# Side-chain recognition between a minibinder and an SRPBCC protein

The target is an SRPBCC family protein from Bacillota.

Target sequence: MSWESEMTIHANIETVWQLFTEENMQRIMPQVVAHKLVSTDPITRTNIYEETYAEGKREETYLLTEIILLDTPTEKHKSFDFTIAKMIHSMGEFQLKKITDTETLFIYRGKNEGVNFLGKTMLKIGSQKKNDEVVENFVQLVKKEAEKDEMKKSSE

Starting binder: MRRRPPPPPFAFFSLNFLLDLAEAVEAALAARRRRSGGGDVSEEDDEELIERIVKRFFKAYDAEMDRQ

Computed backbone of the complex, before any changes:
């Protein structure tokens, strides 16, 4: 199951990019309660995190691989992947493109694959429409948080 | 308000949904093996049971989301 969504955000590209740092990522991913760097390889620009996702009384910890593909003043691009519930291998990409000093194109694309029959069956029966709604809600949250930070700079 | 927490951005499902589904499947497979007295159960029979459980879970999940 795959998705792609894009949105123009009325904020500077660096303001948007800062939301994906350890300090700010819980603002756009509130259920990620831990995101601990456990290794880094500067040659491949690959980071491995031990990430914990919580929902109510339940938690799951998994290894997340992050690759910084591009980080320039006009374009940011990173990928990530992990396996959750021993069932779903998830991979995604965040891409930012500068339009102006106060406008950024945010592109989120990704894919889920089943790692076993249960995971494959779940994705086969699951709703693409429901998945697209989740993706759109996330992209709207990124927009909201980035524009909030941009307005804060304007009031200073 | 009564909004559910947003699911993770990489998936259309929640962690509770995934874990509840996995637990239900494991329990159903174990129960089938107990009734067979530990005899062989075909992969195709397991797959059919898994599909029924997954369909049941998505039907319940979709009904819950529609109520929000």
């Amino acid at each position: 199951m795959s998705w792609e969504s894009e949105m123009t955000i009325h904020a500077n590209i660096e303001t948007v990019w800062q939301l994906f740092t350890e300090e700010n990522m819980q603002r756009i991913m509130p259920q990620v309660v831990a995101h601990k760097l456990v290794s880094t390889d500067p040659i491949t620009r690959t980071n491995i995190y031990e990430e914990t996702y919580a929902e109510g009384k339940r938690e799951e910890t998994y290894l997340l691989t992050e690759i910084i593909l591009l980080d320039t003043p006009t374009e940011k691009h990173k990928s990530f992947d992990f396996t959750i519930a021993k069932m779903i291998h998830s991979m995604g990409e965040f891409q930012l493109k500068k339009i102006t000093d106060t406008e950024t194109l945010f592109i989120y694309r990704g894919k889920n694959e089943g790692v076993n029959f249960l995971g494959k069956t779940m994705l086969k029966i699951g709703s693409q429409k429901k998945n697209d709604e989740v993706v759109e809600n996330f992209v709207q949250l990124v927009k909201k948080e980035a524009e909030k930070d941009e307005m804060k700079k304007s009031s200073e | 308000m009564r909004r559910r927490p947003p699911p993770p951005p990489f998936a259309f499902f929640s962690l509770n949904f995934l874990l509840d589904l996995a637990e239900a499947v494991e329990a159903a497979l174990a129960a089938r093996r107990r009734r067979s007295g530990g005899g062989d159960v075909s992969e195709e029979d397991d797959e059919e049971l898994i599909e029924r459980i997954v369909k049941r879970f998505f039907k319940a999940y979709d009904a819950e989301m529609d109520r929000q």

Every structure and binding outcome here comes from computation, and none from experiment.

## Round 1

K55A+F58Y alters the binder's second helix, where K55 touches the target's I125 and F58 lies against its M122, I125 and G126. Predicted binding is about the same, and the starting design remains the parent, the best design so far. Alanine only grazes I125, while tyrosine keeps the ring contacts and hydrogen-bonds to the M122 backbone, with no net benefit.

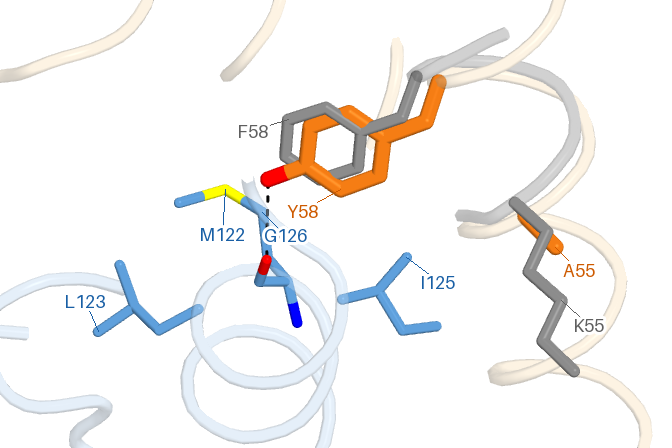
F58Y and K55A near target M122, I125 and G126, with old side chains gray, new ones orange and target residues blue. Here and below, any dashes link polar atoms that lie close in one sampled model; the text goes by what most predictions agree on, which may be fewer bonds.

## Round 2

P7R+E47R replaces a loop proline touching the target's V134 and a second-helix glutamate touching its F117. Predicted binding hardly moves, so the parent stays. Each arginine keeps its predecessor's partner, suggesting that neither contact depends on a particular charge.

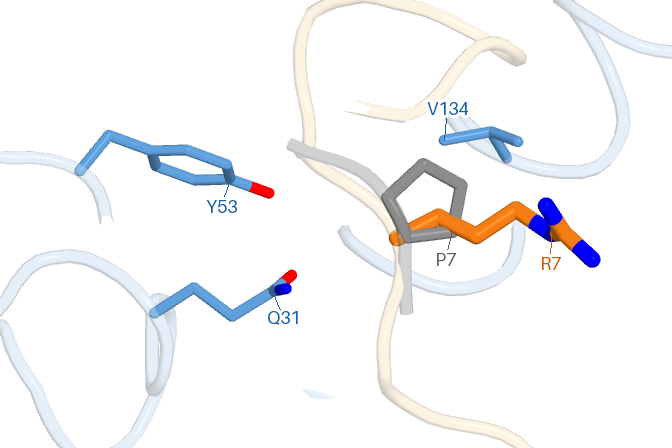
P7R with target Q31, Y53 and V134.

## Round 3

In L15Y+F58Y, the tyrosine from round 1 is joined by another in the first helix. There L15 nestles among the target's Y53, E55, R58, E59, E60 and I84, with a backbone hydrogen bond to E55. Predicted binding is essentially unchanged, and neither substitution is kept. Y15 retains these partners and hydrogen-bonds to E60, but the binder's prolines 7 to 9 lose contacts, perhaps offsetting the gain.

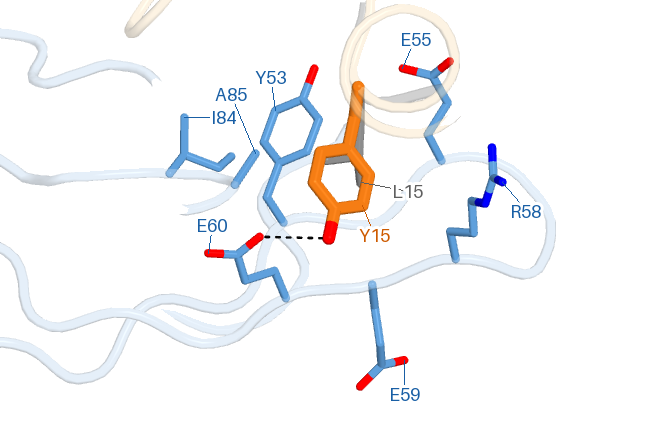
L15Y among target Y53, E55, R58, E60 and I84.

## Round 4

N16F+E47A removes a first-helix asparagine that hydrogen-bonds to the target's E55 and shortens the glutamate beside its F117. The pair is rejected, with much weaker predicted binding. A47 still reaches F117, but F16 moves in among the target residues surrounding the binder's L15, which loses E55 and R58. The bulky ring probably competes with its neighbor.

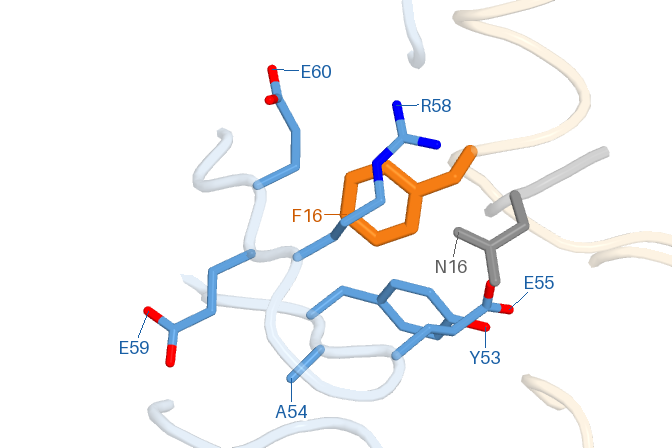
N16F beside target Y53, E55, R58 and E60.

## Round 5

P8A+L15D+A22M changes the nestled leucine, a proline touching the target's Y53, and an alanine grazing its M87 and L118. Predicted binding is far weaker, and the parent stands. M22 reaches M87, but A8 has no steady partner. D15 loses the target's I84 and brings negative charge close to its E60, a plausible source of repulsion.

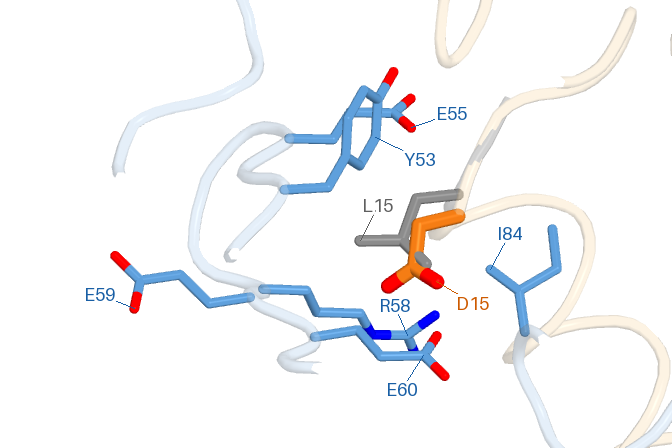
L15D near target Y53, E55, E60 and I84.

## Round 6

L15F+I50T+F58Y puts rings at binder positions 15 and 58 again and replaces I50, which rests against the target's F117 and L118. Weaker predicted binding rules this variant out. F15 no longer reaches the target's R58 or E59, and T50 keeps its partners but offers them a smaller, more polar surface. Either could contribute, while F58Y seems less likely given its earlier rounds.

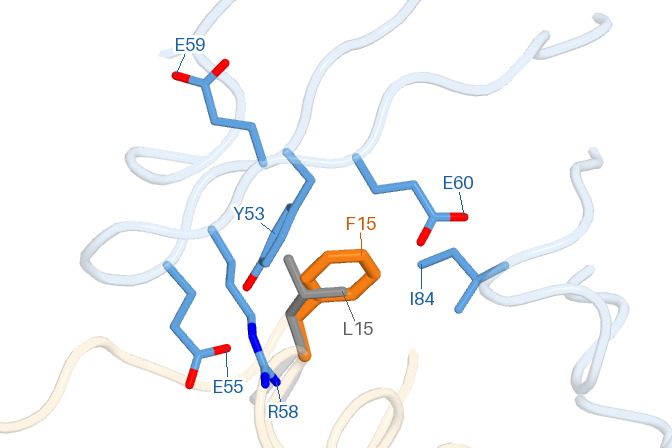
L15F with target Y53, E55, E60 and I84.

## Round 7

F12Y+N16T+L19K spans the binder's loop and first helix. F12 touches the target's M1, L123, G126 and N131, N16 hydrogen-bonds to its E55, and L19 leans on its R58. Predicted binding is stronger, making this the new parent.

Y12 shifts toward the target's K130 and V134 and hydrogen-bonds to the S127 backbone. T16 bonds to E55 through both backbone and side chain, and K19 forms a salt bridge with E60. Better polar pairing is the likely explanation, though no single substitution can be credited.

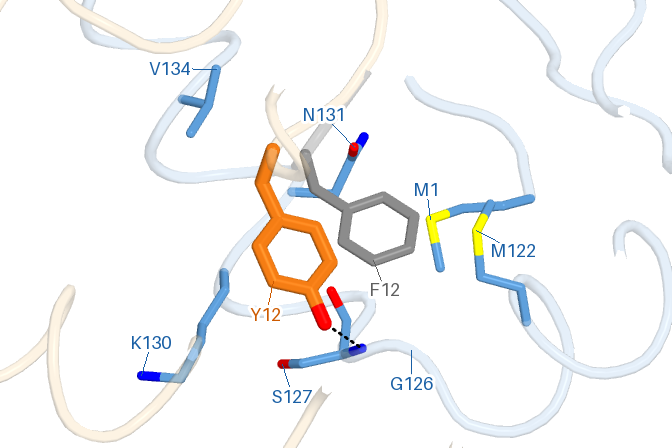
F12Y near target G126, S127, K130, N131 and V134.

## Round 8

Y12F+V54Q removes the hydroxyl from the tyrosine bonded to the target's S127 and replaces a second-helix valine seated against its T121, M122 and I125. Predicted binding becomes much weaker, and both are discarded. F12 swings back toward the target's M1 and L123. Q54 hydrogen-bonds to T121 and the L118 backbone but loses M122 and I125, probably a poor exchange on a greasy surface.

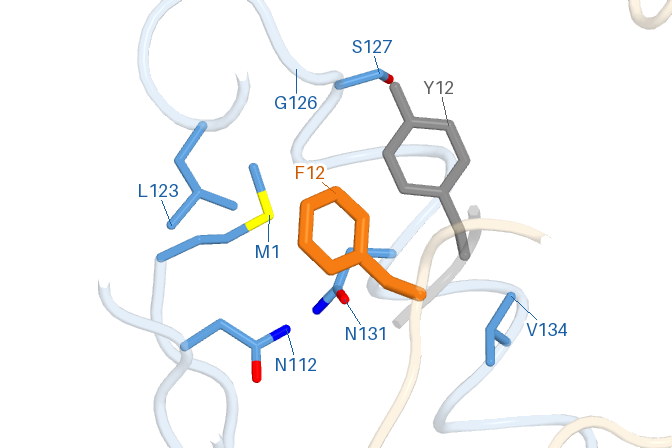
Y12F with target M1, L123, S127 and N131.

## Round 9

P6Q+P8Y+L21V concerns binder P6, which grazes the target's Q31 and Y53, P8, which touches Y53, and L21, which meets L118 and M122. There is no appreciable change in predicted binding, so the parent holds. Q6 finds the target's P30, Y8 stays with Y53, and the shorter V21 keeps only M122. Small gains and losses may cancel.

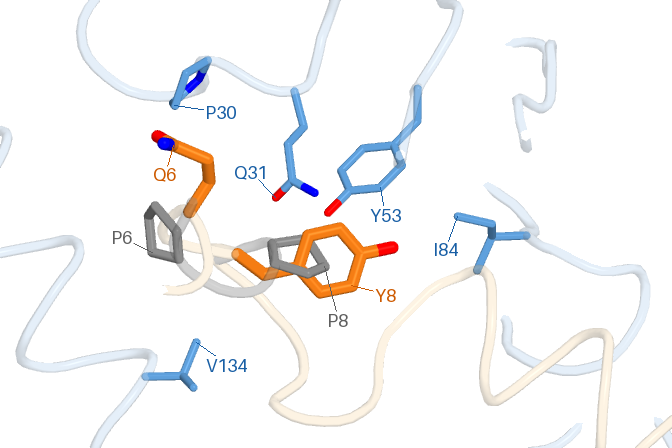
P8Y and P6Q near target P30, Q31 and Y53.

## Round 10

F17L+E23T replaces a first-helix ring touching the target's M122 and a glutamate salt-bridged to its R58. Predicted binding stays level, and the parent is retained. Neither new residue has a steady partner. The old contacts appear dispensable, perhaps because other binder residues also engage M122 and R58.

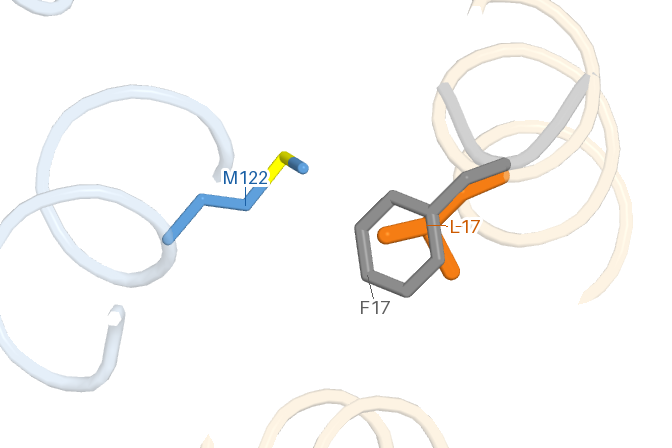
F17L beside target M122.

## Round 11

P8N+F13P edits the binder's loop, where P8 touches the target's Y53 and F13 touches its M122 and L123. This pair gives stronger predicted binding and is carried forward.

N8 hydrogen-bonds to Y53 and E55, and P13 keeps M122. The loop also rearranges: binder F10 leaves the target's F82 and N112 for P30 and N137, and the P9 backbone bonds to N137. Asparagine's bonds and proline's restricted backbone may together favor this arrangement.

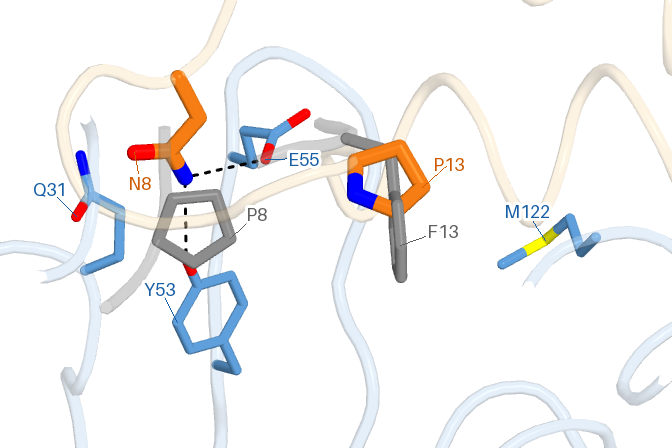
P8N and F13P near target Y53, E55 and M122, with the old binder laid onto the new pose.

## Round 12

F17M+V25Y+D66N changes binder residues touching the target's M122 and L118, along with the aspartate salt-bridged to its K130. Predicted binding is much weaker, so the round 11 parent stays. M17 and Y25 keep their partners, but neutral N66 lets go of K130, and the binder's loop loses the target's N137 and F138. The missing charge may matter, as may tyrosine's bulk.

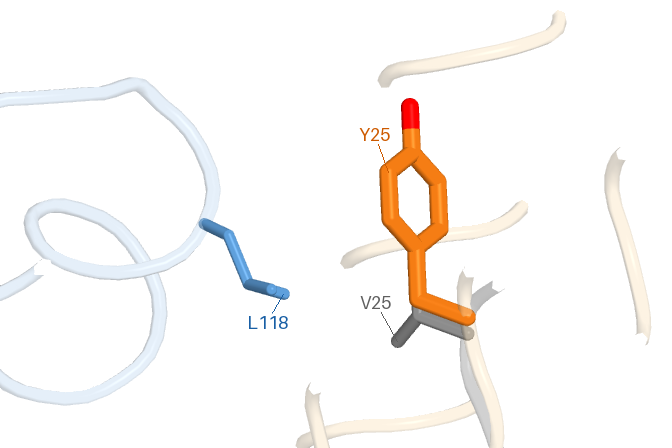
V25Y beside target L118.

## Round 13

In P7R+A11L+E43R, binder P7 and E43 have no steady partners, and A11 only brushes the target's Y53 and V134. Predicted binding is comparable to the parent's, and nothing is adopted. Neither arginine engages the target. L11 meets Y53 and binder F10 finds new partners, possibly compensating for hydrogen bonds lost at N8 and P9.

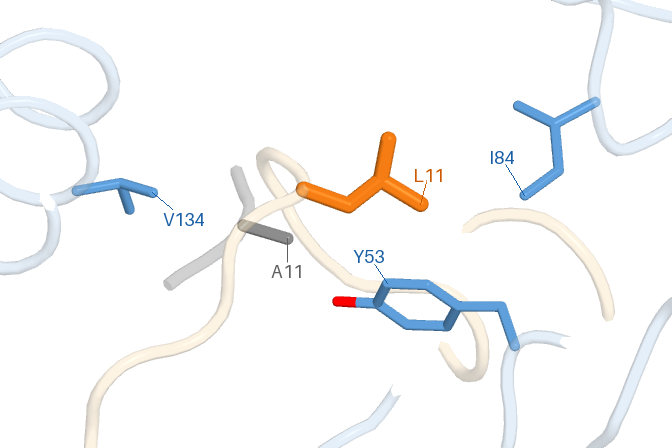
A11L near target Y53, I84 and V134.

## Round 14

L15E+D66L replaces the leucine beside the target's E55 and E60 and the aspartate paired with its K130. The parent survives, as predicted binding is far weaker. E15 keeps the target's Y53 and I84 and hydrogen-bonds to its Y62, but withdraws from the stretch between E55 and E60. L66 has no steady partner. Charge repulsion and the lost salt bridge echo rounds 5 and 12, though neither is isolated.

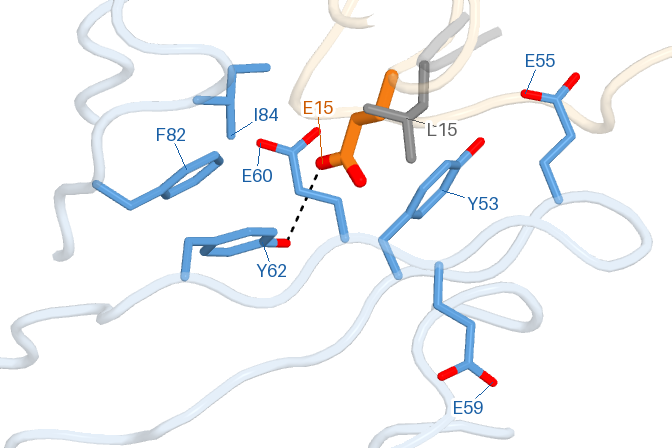
L15E with target Y53, E55, E60, Y62 and I84.

## Round 15

E47L+K55I+D62L makes the second helix more hydrophobic where it touches the target's F117, I125 and K130, respectively. Much weaker predicted binding follows, and the variant is dropped. All three keep their partners, so the local contacts do not explain the result. Farther away, the binder's loop loses its bonds from N8 to the target's E55 and from P9 to its N137.

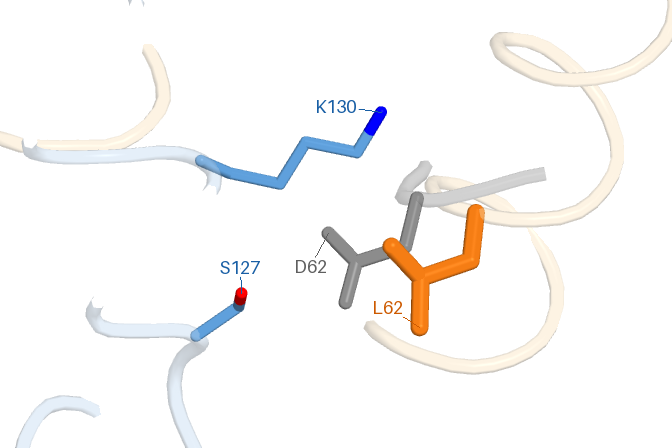
D62L near target S127 and K130.

## Round 16

S14F+L18V replaces a loop serine hydrogen-bonded to the target's E55 and a first-helix leucine touching its A85 and M122. Predicted binding is weaker, leaving the parent in place. V18 trades A85 for M87, F14 merely skims E55, and binder N8 loses its bond to E55 too. Poorer polar pairing around this glutamate may be responsible.

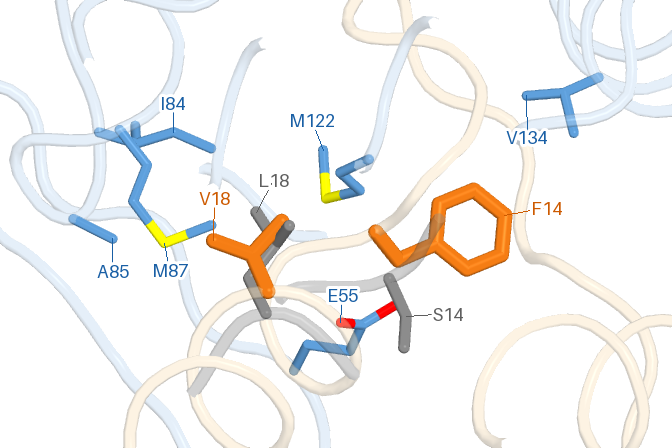
L18V and S14F near target E55, A85, M87 and M122.

## Round 17

E47A+V54Q+K55M alters second-helix residues facing the target's F117, T121, M122 and I125. Predicted binding is far weaker, and these substitutions are set aside. All keep their partners, and Q54 adds hydrogen bonds to T121 and the L118 backbone, while the binder's loop again loses bonds to E55 and N137. As in round 8, glutamine may suit the hydrophobic site poorly, but its effect is not isolated.

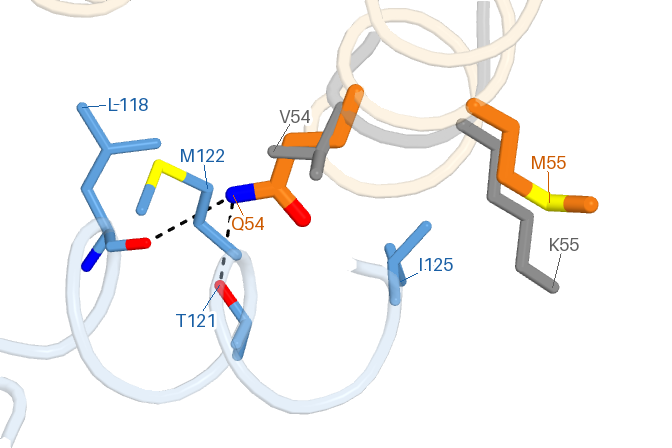
V54Q and K55M with target L118, T121, M122 and I125.

## The final design

The best design is the round 11 parent, carrying P8N+F12Y+F13P+N16T+L19K. Its interface is modelled with confidence, and its predicted binding is stronger than the starting design's.

Final binder: MRRRPPPNPFAYPSLTFLKDLAEAVEAALAARRRRSGGGDVSEEDDEELIERIVKRFFKAYDAEMDRQ

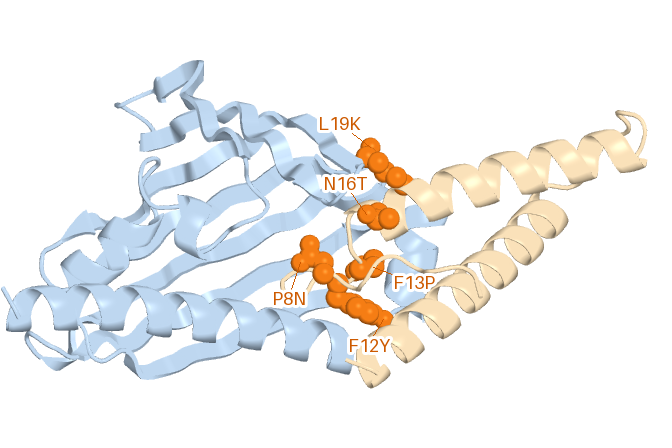
The final complex, with the target pale blue, the binder pale orange and side chains that differ from the start as orange spheres.

## What the target asks of a binder

Along the target's strands, the predictions favor leucine at binder position 15, with tyrosine tolerated, surrounded by polar partners: N8, S14 and T16 for the target's E55, and K19 for its E60. In the binder's loop, they favor tyrosine at 12, reaching the target's S127 backbone, and proline at 13.

Against the target's helical surface from F117 to I125, the favored designs keep hydrophobic L18, I50 and V54, with a ring at 58. Nearby, they retain D66 opposite the target's K130.

The predictions disfavor variants with an acid at binder position 15, a bulky ring at 14 or 16, glutamine at 54, a neutral residue at 66, or a more hydrophobic set at 47, 55 and 62. Because substitutions were always made in combination, each of these preferences remains an inference.